Mutational analysis of a nanobody designed against maleylacetoacetate isomerase

The target was maleylacetoacetate isomerase: MQAGKPVLYSYFRSSCSWRVRIALALKGIDYDILPISLIKDGGQQFTKEFKTLNPMSQVPTLKIDGIILTQSLAIIEYLEETRPTPVRLLPQDPKKRAHVRMISDLIASGIQPLQNLSVLKKVGQETQLAWAQAVINSGFGALEHVLQSTAGKYCVGNEISMADLCLVPQVANAERFKVDLSSYPTINRINKTLLTMEAFQVSHPSRQPDTPPEFQA

The starting nanobody, numbered sequentially along its chain, was: DVQLVESGGGLVQPGGSLRLSCAYSGSFTVFDKVDWYRQAPGKERELVAGIARFDYGKADSTNYADSVKGRFTISRDSAKNTVYLQMNSLKPEDTAVYYCNAQFDFEDDGLDYWGQGTQVTVSS

Backbone model:
Amino acid sequence: MQAGKPVLYSYFRSSCSWRVRIALALKGIDYDILPISLIKDGGQQFTKEFKTLNPMSQVPTLKIDGIILTQSLAIIEYLEETRPTPVRLLPQDPKKRAHVRMISDLIASGIQPLQNLSVLKKVGQETQLAWAQAVINSGFGALEHVLQSTAGKYCVGNEISMADLCLVPQVANAERFKVDLSSYPTINRINKTLLTMEAFQVSHPSRQPDTPPEFQA
Amino acid sequence: DVQLVESGGGLVQPGGSLRLSCAYSGSFTVFDKVDWYRQAPGKERELVAGIARFDYGKADSTNYADSVKGRFTISRDSAKNTVYLQMNSLKPEDTAVYYCNAQFDFEDDGLDYWGQGTQVTVSS
Repeated sequence: MQAGKPVLYSYFRSSCSWRVRIALALKGIDYDILPISLIKDGGQQFTKEFKTLNPMSQVPTLKIDGIILTQSLAIIEYLEETRPTPVRLLPQDPKKRAHVRMISDLIASGIQPLQNLSVLKKVGQETQLAWAQAVINSGFGALEHVLQSTAGKYCVGNEISMADLCLVPQVANAERFKVDLSSYPTINRINKTLLTMEAFQVSHPSRQPDTPPEFQA
Repeated sequence: DVQLVESGGGLVQPGGSLRLSCAYSGSFTVFDKVDWYRQAPGKERELVAGIARFDYGKADSTNYADSVKGRFTISRDSAKNTVYLQMNSLKPEDTAVYYCNAQFDFEDDGLDYWGQGTQVTVSS
């Protein structure tokens, strides 16, 4: 077992990095951030050094327990299996746990990758903003429907879960693309509730070591 | 395609005023940062003023080079997808080509666009 603090390779505005920062905060795990700028030097995610850690050239990447993990949901599930306290992110009940994973995957596989700049750069140039908005509106429409049967205080019932850790960063993505959230009252309510929690505040993109001064809270 | 078009340059006497516009159009118009740079002949391009916001609903923050503070004002009209540079009390040393730069970074990459520039000449 490797000694030392976990190290999270993160970009302050990465929604996938934010998911992991929330998980680390909720579980009370002390960690170091190594920032990866998407702008500086043509994108630091593309350096040979970073590609050795993550061949996909993406954040988040987590060094923990002598291993290197990528993919935010896999990282969160590893943290859940190895650090079950003080907060559980997956319900013990298999039906609720399936709903948590279903919502998490809807966001992490069905929305977020399709709005990424690598995709937008391949879509016809006259349609980039409209494409991102269409993907988010389609996914949020489906998610709002799913939440009619799963939601309580949070995405699945009244206990925080991995689904909530996916939701809040995706709502922030929607706001950056000028998506009108008034059509999604359940999503909007849950997001506002979650943003009052300390774990979501300290992990917020405006409060990270690499947050530019103009964006600091 | 995304285009940044600067306008409003020209010849002006010392002490005069000009308002530059940077209009951005095309497939993407929700930039996080829009900056004005200038480049005089034989000199390096330098930042003049910048305007930025965290997300679409947040208030803008502004910054200025020391050489233009109190004389230049940057502003944004989001409805027109345009950023302005109001230049007052112009001096001969303000003579340069003025360029706008717009940036948006997201998830896995960044966008960084430059306009073609507009000439400002301050002379008696």

Every structure and effect described here was computed, and none was confirmed by experiment.

The first candidate introduced F106L + D109L into CDR3 of the starting design, the initial template. F106 had rested against target Q115, N173, R176 and F177, while D109 had touched target L117 and formed a salt bridge with K121. The mutant was predicted to bind about as avidly as the template, which was retained. L106 lay against target N116, L117 and F177, and L109 against F46, L117 and S118. New packing may have offset the lost salt bridge, although the two mutations could not be separated.

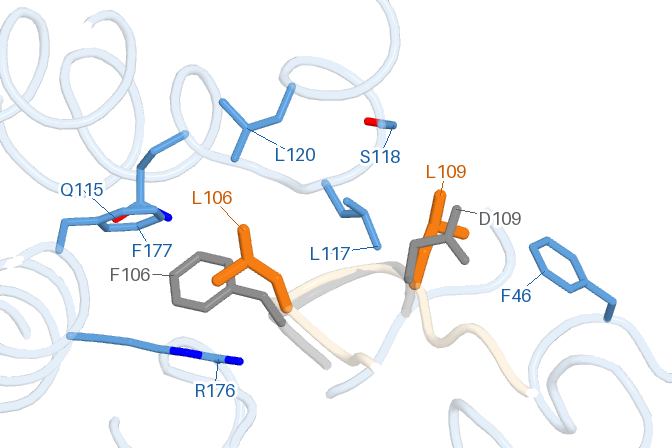
F106L + D109L near target F46, L117, R176 and F177, with old side chains in gray, new ones in orange and target residues in blue. Throughout, dashed lines are the polar contacts of just the one model drawn; only those that persist from model to model count as bonds in the text.

D55E lengthened an acidic CDR2 residue that had no stable contact with the target. The prediction flagged it as probably indistinguishable from the template, and it was not kept. E55 reached target R13 and R176 and formed salt bridges with both. These arginines already paired with binder D32, so another carboxylate may have added little.

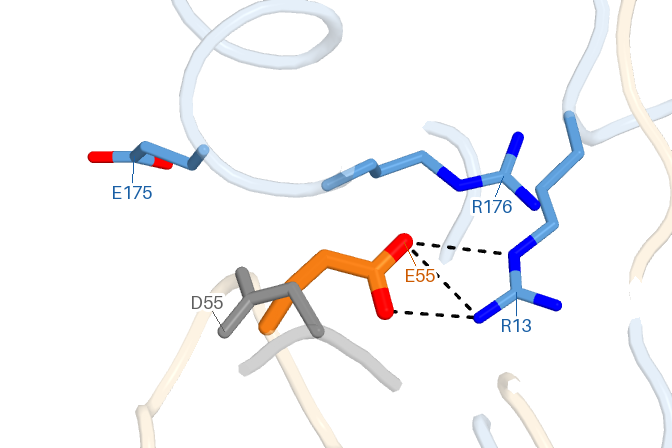
D55E beside target R13, E175 and R176.

F54L removed a CDR2 aromatic ring that had touched target F12, H204, P205, S206 and F215. With this mutation applied, binding was expected to stay flat, and the template stood. L54 kept only target F215, while binder framework residue S61 came against target E214. The ring's broader contacts were apparently worth little, or were compensated.

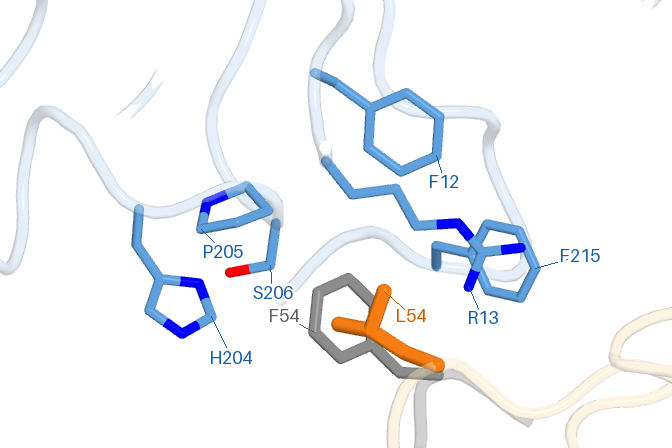
F54L among target F12, H204, P205, S206 and F215.

D108S altered a CDR3 aspartate that had lain against target N116 and made hydrogen bonds to Q45, S118 and the L117 backbone. The binder bearing it was predicted to hold the target about as well as the template, and was set aside. S108 only grazed target L38 and Q45, and binder D105 lost its salt bridge to target R13, while binder K33 and F106 gained some packing. The contacts did not readily explain why these losses cost so little.

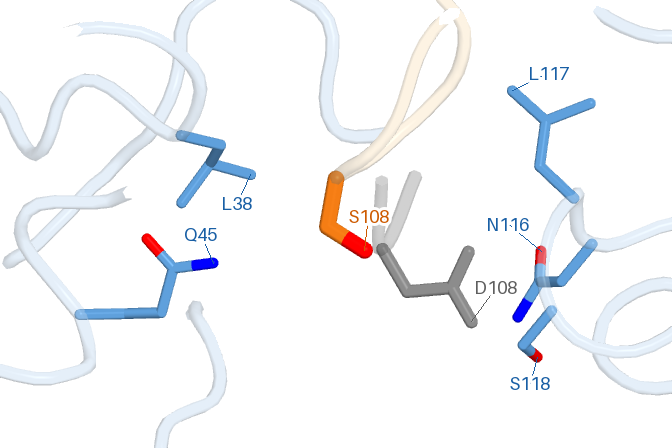
D108S with target L38, Q45, N116, L117 and S118.

G110D gave a side chain to a CDR3 glycine that had only brushed target L38, I39, L117 and K121. The computed verdict was that the variant bound about the same, leaving the template unchanged. D110 met target I39, and its backbone formed a hydrogen bond to K121. Binder E107 and D108, however, lost hydrogen bonds to target N173 and Q45, respectively, which may have cancelled any gain.

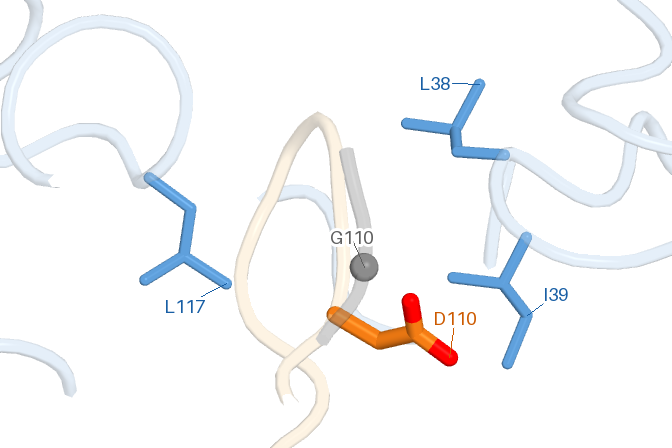
G110D near target L38, I39 and L117.

G110Y placed an aromatic ring on the same scarcely engaged glycine. Its effect on predicted binding was to strengthen it, and this candidate became the template. Like the aspartate, Y110 touched target I39 and bonded to K121 through its backbone, while elsewhere binder F28 reached target L129. The advantage plausibly arose because a broad, uncharged ring suited the nonpolar isoleucine better than a carboxylate did, and because the neighboring hydrogen bonds survived.

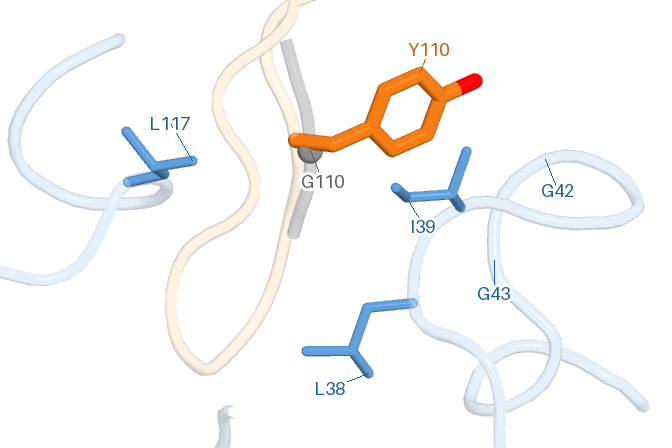
G110Y near target L38, I39, G42, G43 and L117.

D105K reversed a charge in CDR3. The aspartate had formed salt bridges with target R13 and R176, bonded to Y11 and leaned on I39. The mutant was predicted to bind far less avidly than the template and was discarded. K105 retained only a backbone hydrogen bond to target R176, and the nanobody shifted on the target, with binder S27 losing its hold on target Q125, E126 and L129. A lysine facing these arginines had probably replaced attraction with repulsion.

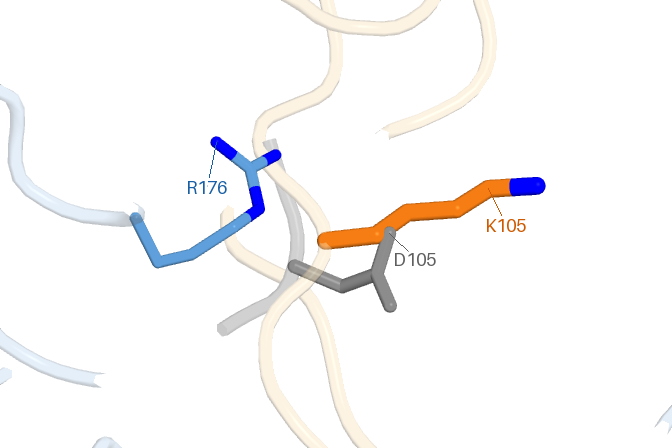
D105K beside target R176, with the old binder laid onto the new pose.

L111G stripped the side chain from a CDR3 leucine that had rested on target L117. It was flagged in the prediction as probably looser than the template, so the leucine stayed. G111 hardly reached target L117, and binder F106 also lost contact with that residue. The leucine seemed to support a small hydrophobic cluster, and glycine may also have made the loop more flexible.

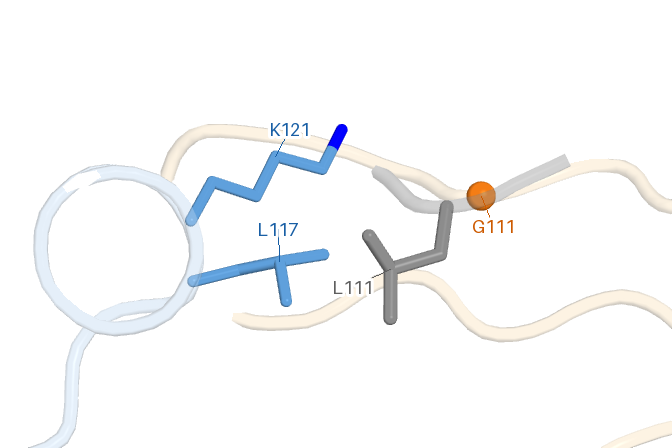
L111G next to target L117 and K121.

K33G removed the CDR1 lysine that had formed a salt bridge with target E214. When it was applied, computed binding went down, and the mutation was dropped. G33 made no lasting contact, and binder A52 and F54 drew away from target E214 and R13, respectively. The charge pair therefore appeared to help seat CDR2 as well as supplying its own attraction.

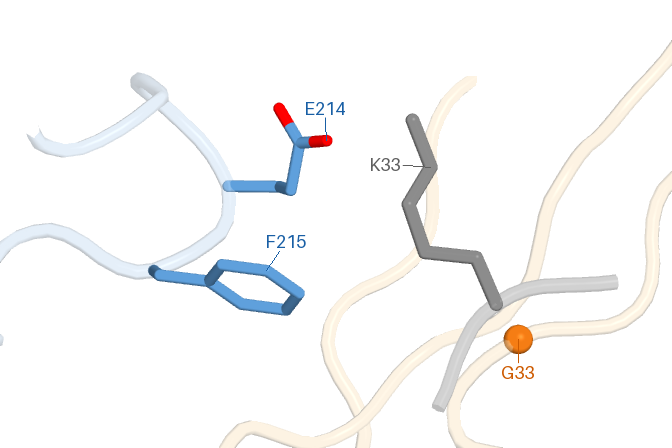
K33G with target E214 and F215.

Y56R + E107H changed two loops together. Y56 in CDR2 had touched target A172 and E175, while E107 in CDR3 had sat against target S14, S15 and N116, with hydrogen bonds to S15 and N173. The binder bearing both was predicted to adhere far worse than the template and was abandoned. R56 merely skimmed target E175, K178 and V179. H107 bonded to target S14 and Q112 but lost the glutamate's hydrogen bonds. Histidine was plausibly a poor substitute for a carboxylate accepting bonds from a serine and its backbone, although either mutation could have caused the decline.

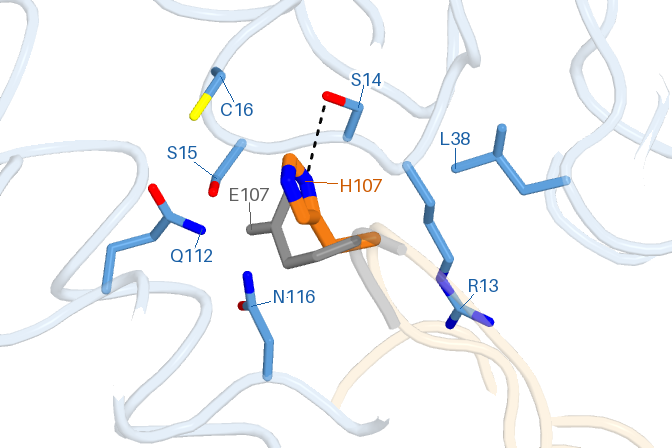
E107H among target S14, S15, C16, Q112 and N116.

L111W enlarged the CDR3 leucine that lay on target L117. For this variant the prediction was that binding remained about the same, and the template was kept. W111 spread across target L117, L120, K121 and Q128, but binder Y110 lost its backbone bond to target K121. Taken with L111G, this suggested that the position needed a hydrophobic side chain, and that bulk beyond leucine brought no net benefit.

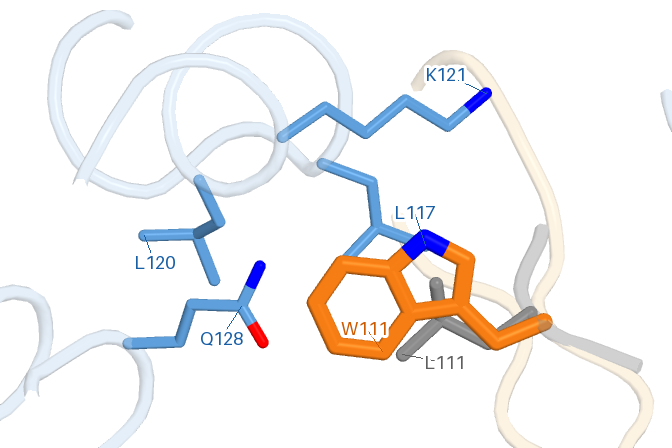
L111W against target L117, L120, K121 and Q128.

D55I + F106L replaced the unengaged CDR2 aspartate and the CDR3 phenylalanine, which in this template had contacted target Q115, N116, L117, N173, R176 and F177. What the pair did to modelled binding was to strengthen it, and both mutations entered the template. I55 met target H204, and L106 kept Q115, N116, L117 and F177. Binder R53 gained a hydrogen bond to the backbone of target R176, while binder F54 left target R13 and P205. A rearrangement of CDR2 around the nonpolar isoleucine may have helped, but neither mutation was tested alone.

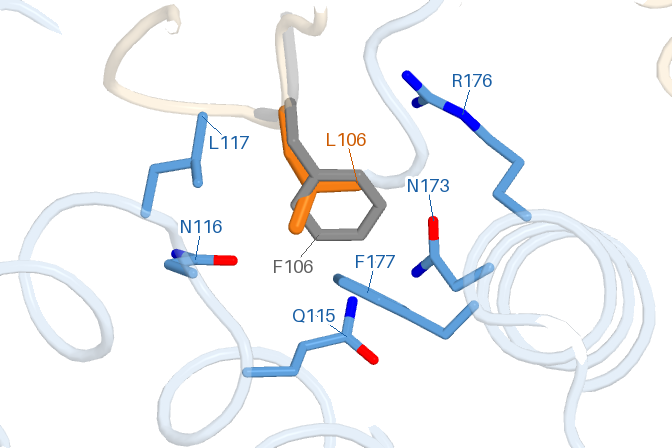
F106L with target Q115, N116, L117, N173, R176 and F177.

F104Q + L106E made two hydrophobic CDR3 residues polar. F104 had covered target L117, R176 and F177, and L106 had touched Q115, N116, L117 and F177. The mutant was expected to bind less avidly than the template and was not carried forward. Q104 made only glancing contact, whereas E106 gained a salt bridge to target R176 and hydrogen bonds to Q115 and the L117 backbone. These polar gains presumably failed to repay the loss of nonpolar cover over target L117 and F177, though each mutation's share was unknown.

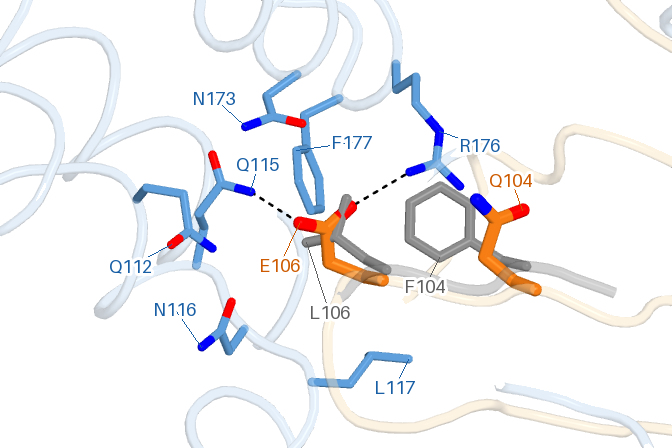
F104Q + L106E around target Q115, N116, L117, R176 and F177.

F54L was then tried on the current template, where the phenylalanine only brushed target F215 and Q216. The prediction marked it as probably tighter, and it became the new template. L54 settled against target F215. Binder I55 gained contact with target R176 and a backbone hydrogen bond to H204, and binder R53 bonded to the backbone of target E175. The same mutation had been neutral when the ring had broad contacts to lose. With those already gone, a smaller residue may have let its neighbors fit more closely.

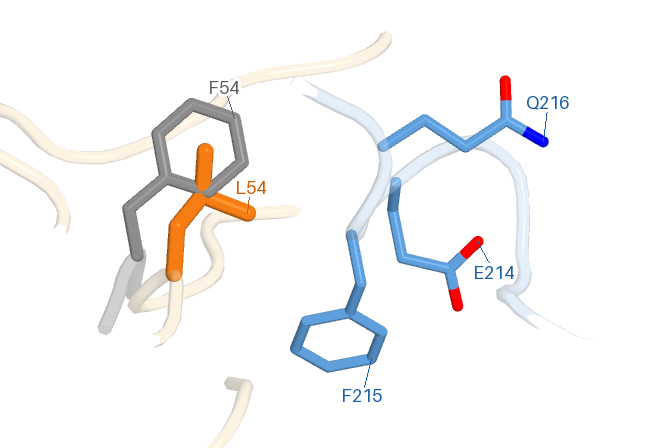
F54L beside target E214, F215 and Q216.

I55G + Y110G removed two acquired side chains. I55 had nestled among target R13, W18, R176, H204 and P205, and Y110 had lain on I39 and G42 with a backbone bond to K121. With both applied, predicted binding fell steeply, and the template was retained. G55 scarcely reached target E175, and G110 made only a backbone hydrogen bond with L38. Binder Y56 also lost its contacts with target V168 and V171. Lost packing and added flexibility were likely causes, but could not be apportioned between the loops.

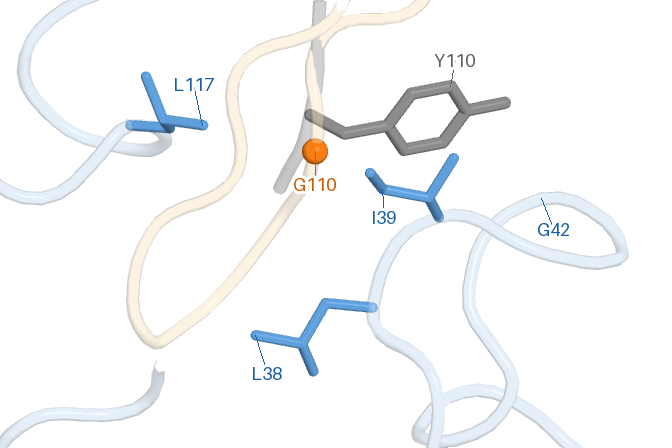
Y110G near target L38, I39, G42 and L117.

D105W put a large aromatic residue in place of the CDR3 aspartate that had paired with target R13, bonded to Y11 and touched I39. The binder bearing it was predicted to hold the target far worse than the template and was rejected. W105 contacted target F12, R13, I39, P212 and F215, but the salt bridge and the bond to Y11 disappeared, as did the bonds from binder R53 to target E175 and R176. Since lysine had also fared badly, the site appeared to depend on a compact carboxylate that extra packing could not replace.

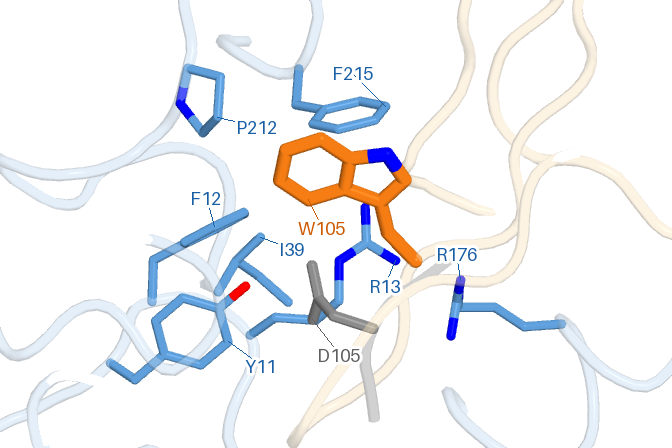
D105W among target Y11, F12, R13, I39, R176 and F215.

The best design overall carried F54L + D55I + F106L + G110Y. It was predicted to bind far better than the starting nanobody, with a confidently modelled interface, and its sequence was: DVQLVESGGGLVQPGGSLRLSCAYSGSFTVFDKVDWYRQAPGKERELVAGIARLIYGKADSTNYADSVKGRFTISRDSAKNTVYLQMNSLKPEDTAVYYCNAQFDLEDDYLDYWGQGTQVTVSS

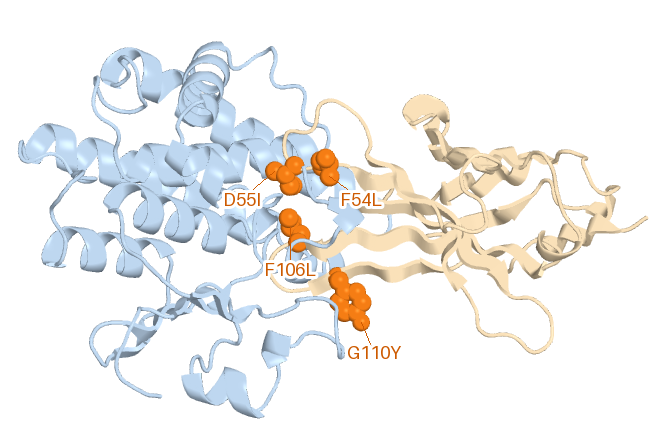
The final complex, with the target in pale blue, the binder in pale orange and side chains that differ from the start as orange spheres.

Taken together, the predictions favored a binder that combined specific charged anchors with nonpolar packing. The clearest anchors were aspartate at binder position 105, facing target Y11 and R13, and lysine at 33, facing target E214. They also favored tyrosine at 110 against target I39 and a hydrophobic residue at 111 against target L117, where leucine sufficed. Evidence from paired mutations, and therefore less certain, supported hydrophobic residues at 104 and 106 over target L117 and F177, glutamate at 107 beside target S14 to C16, isoleucine at 55 near target W18 and H204, and tyrosine at 56 along the target helix bearing V168 and A172. Leucine at binder position 54 was preferred only in the later template, with I55, L106 and Y110 present.

The predictions disfavored a positive or bulky residue at binder position 105, glycine in place of engaged side chains, polar residues at 104 and 106 together, and the Y56R + E107H pair. Added acids at 55 or 110 and added bulk at 111 made new contacts without improving computed binding, so a larger set of contacts was not by itself a guide to a better design.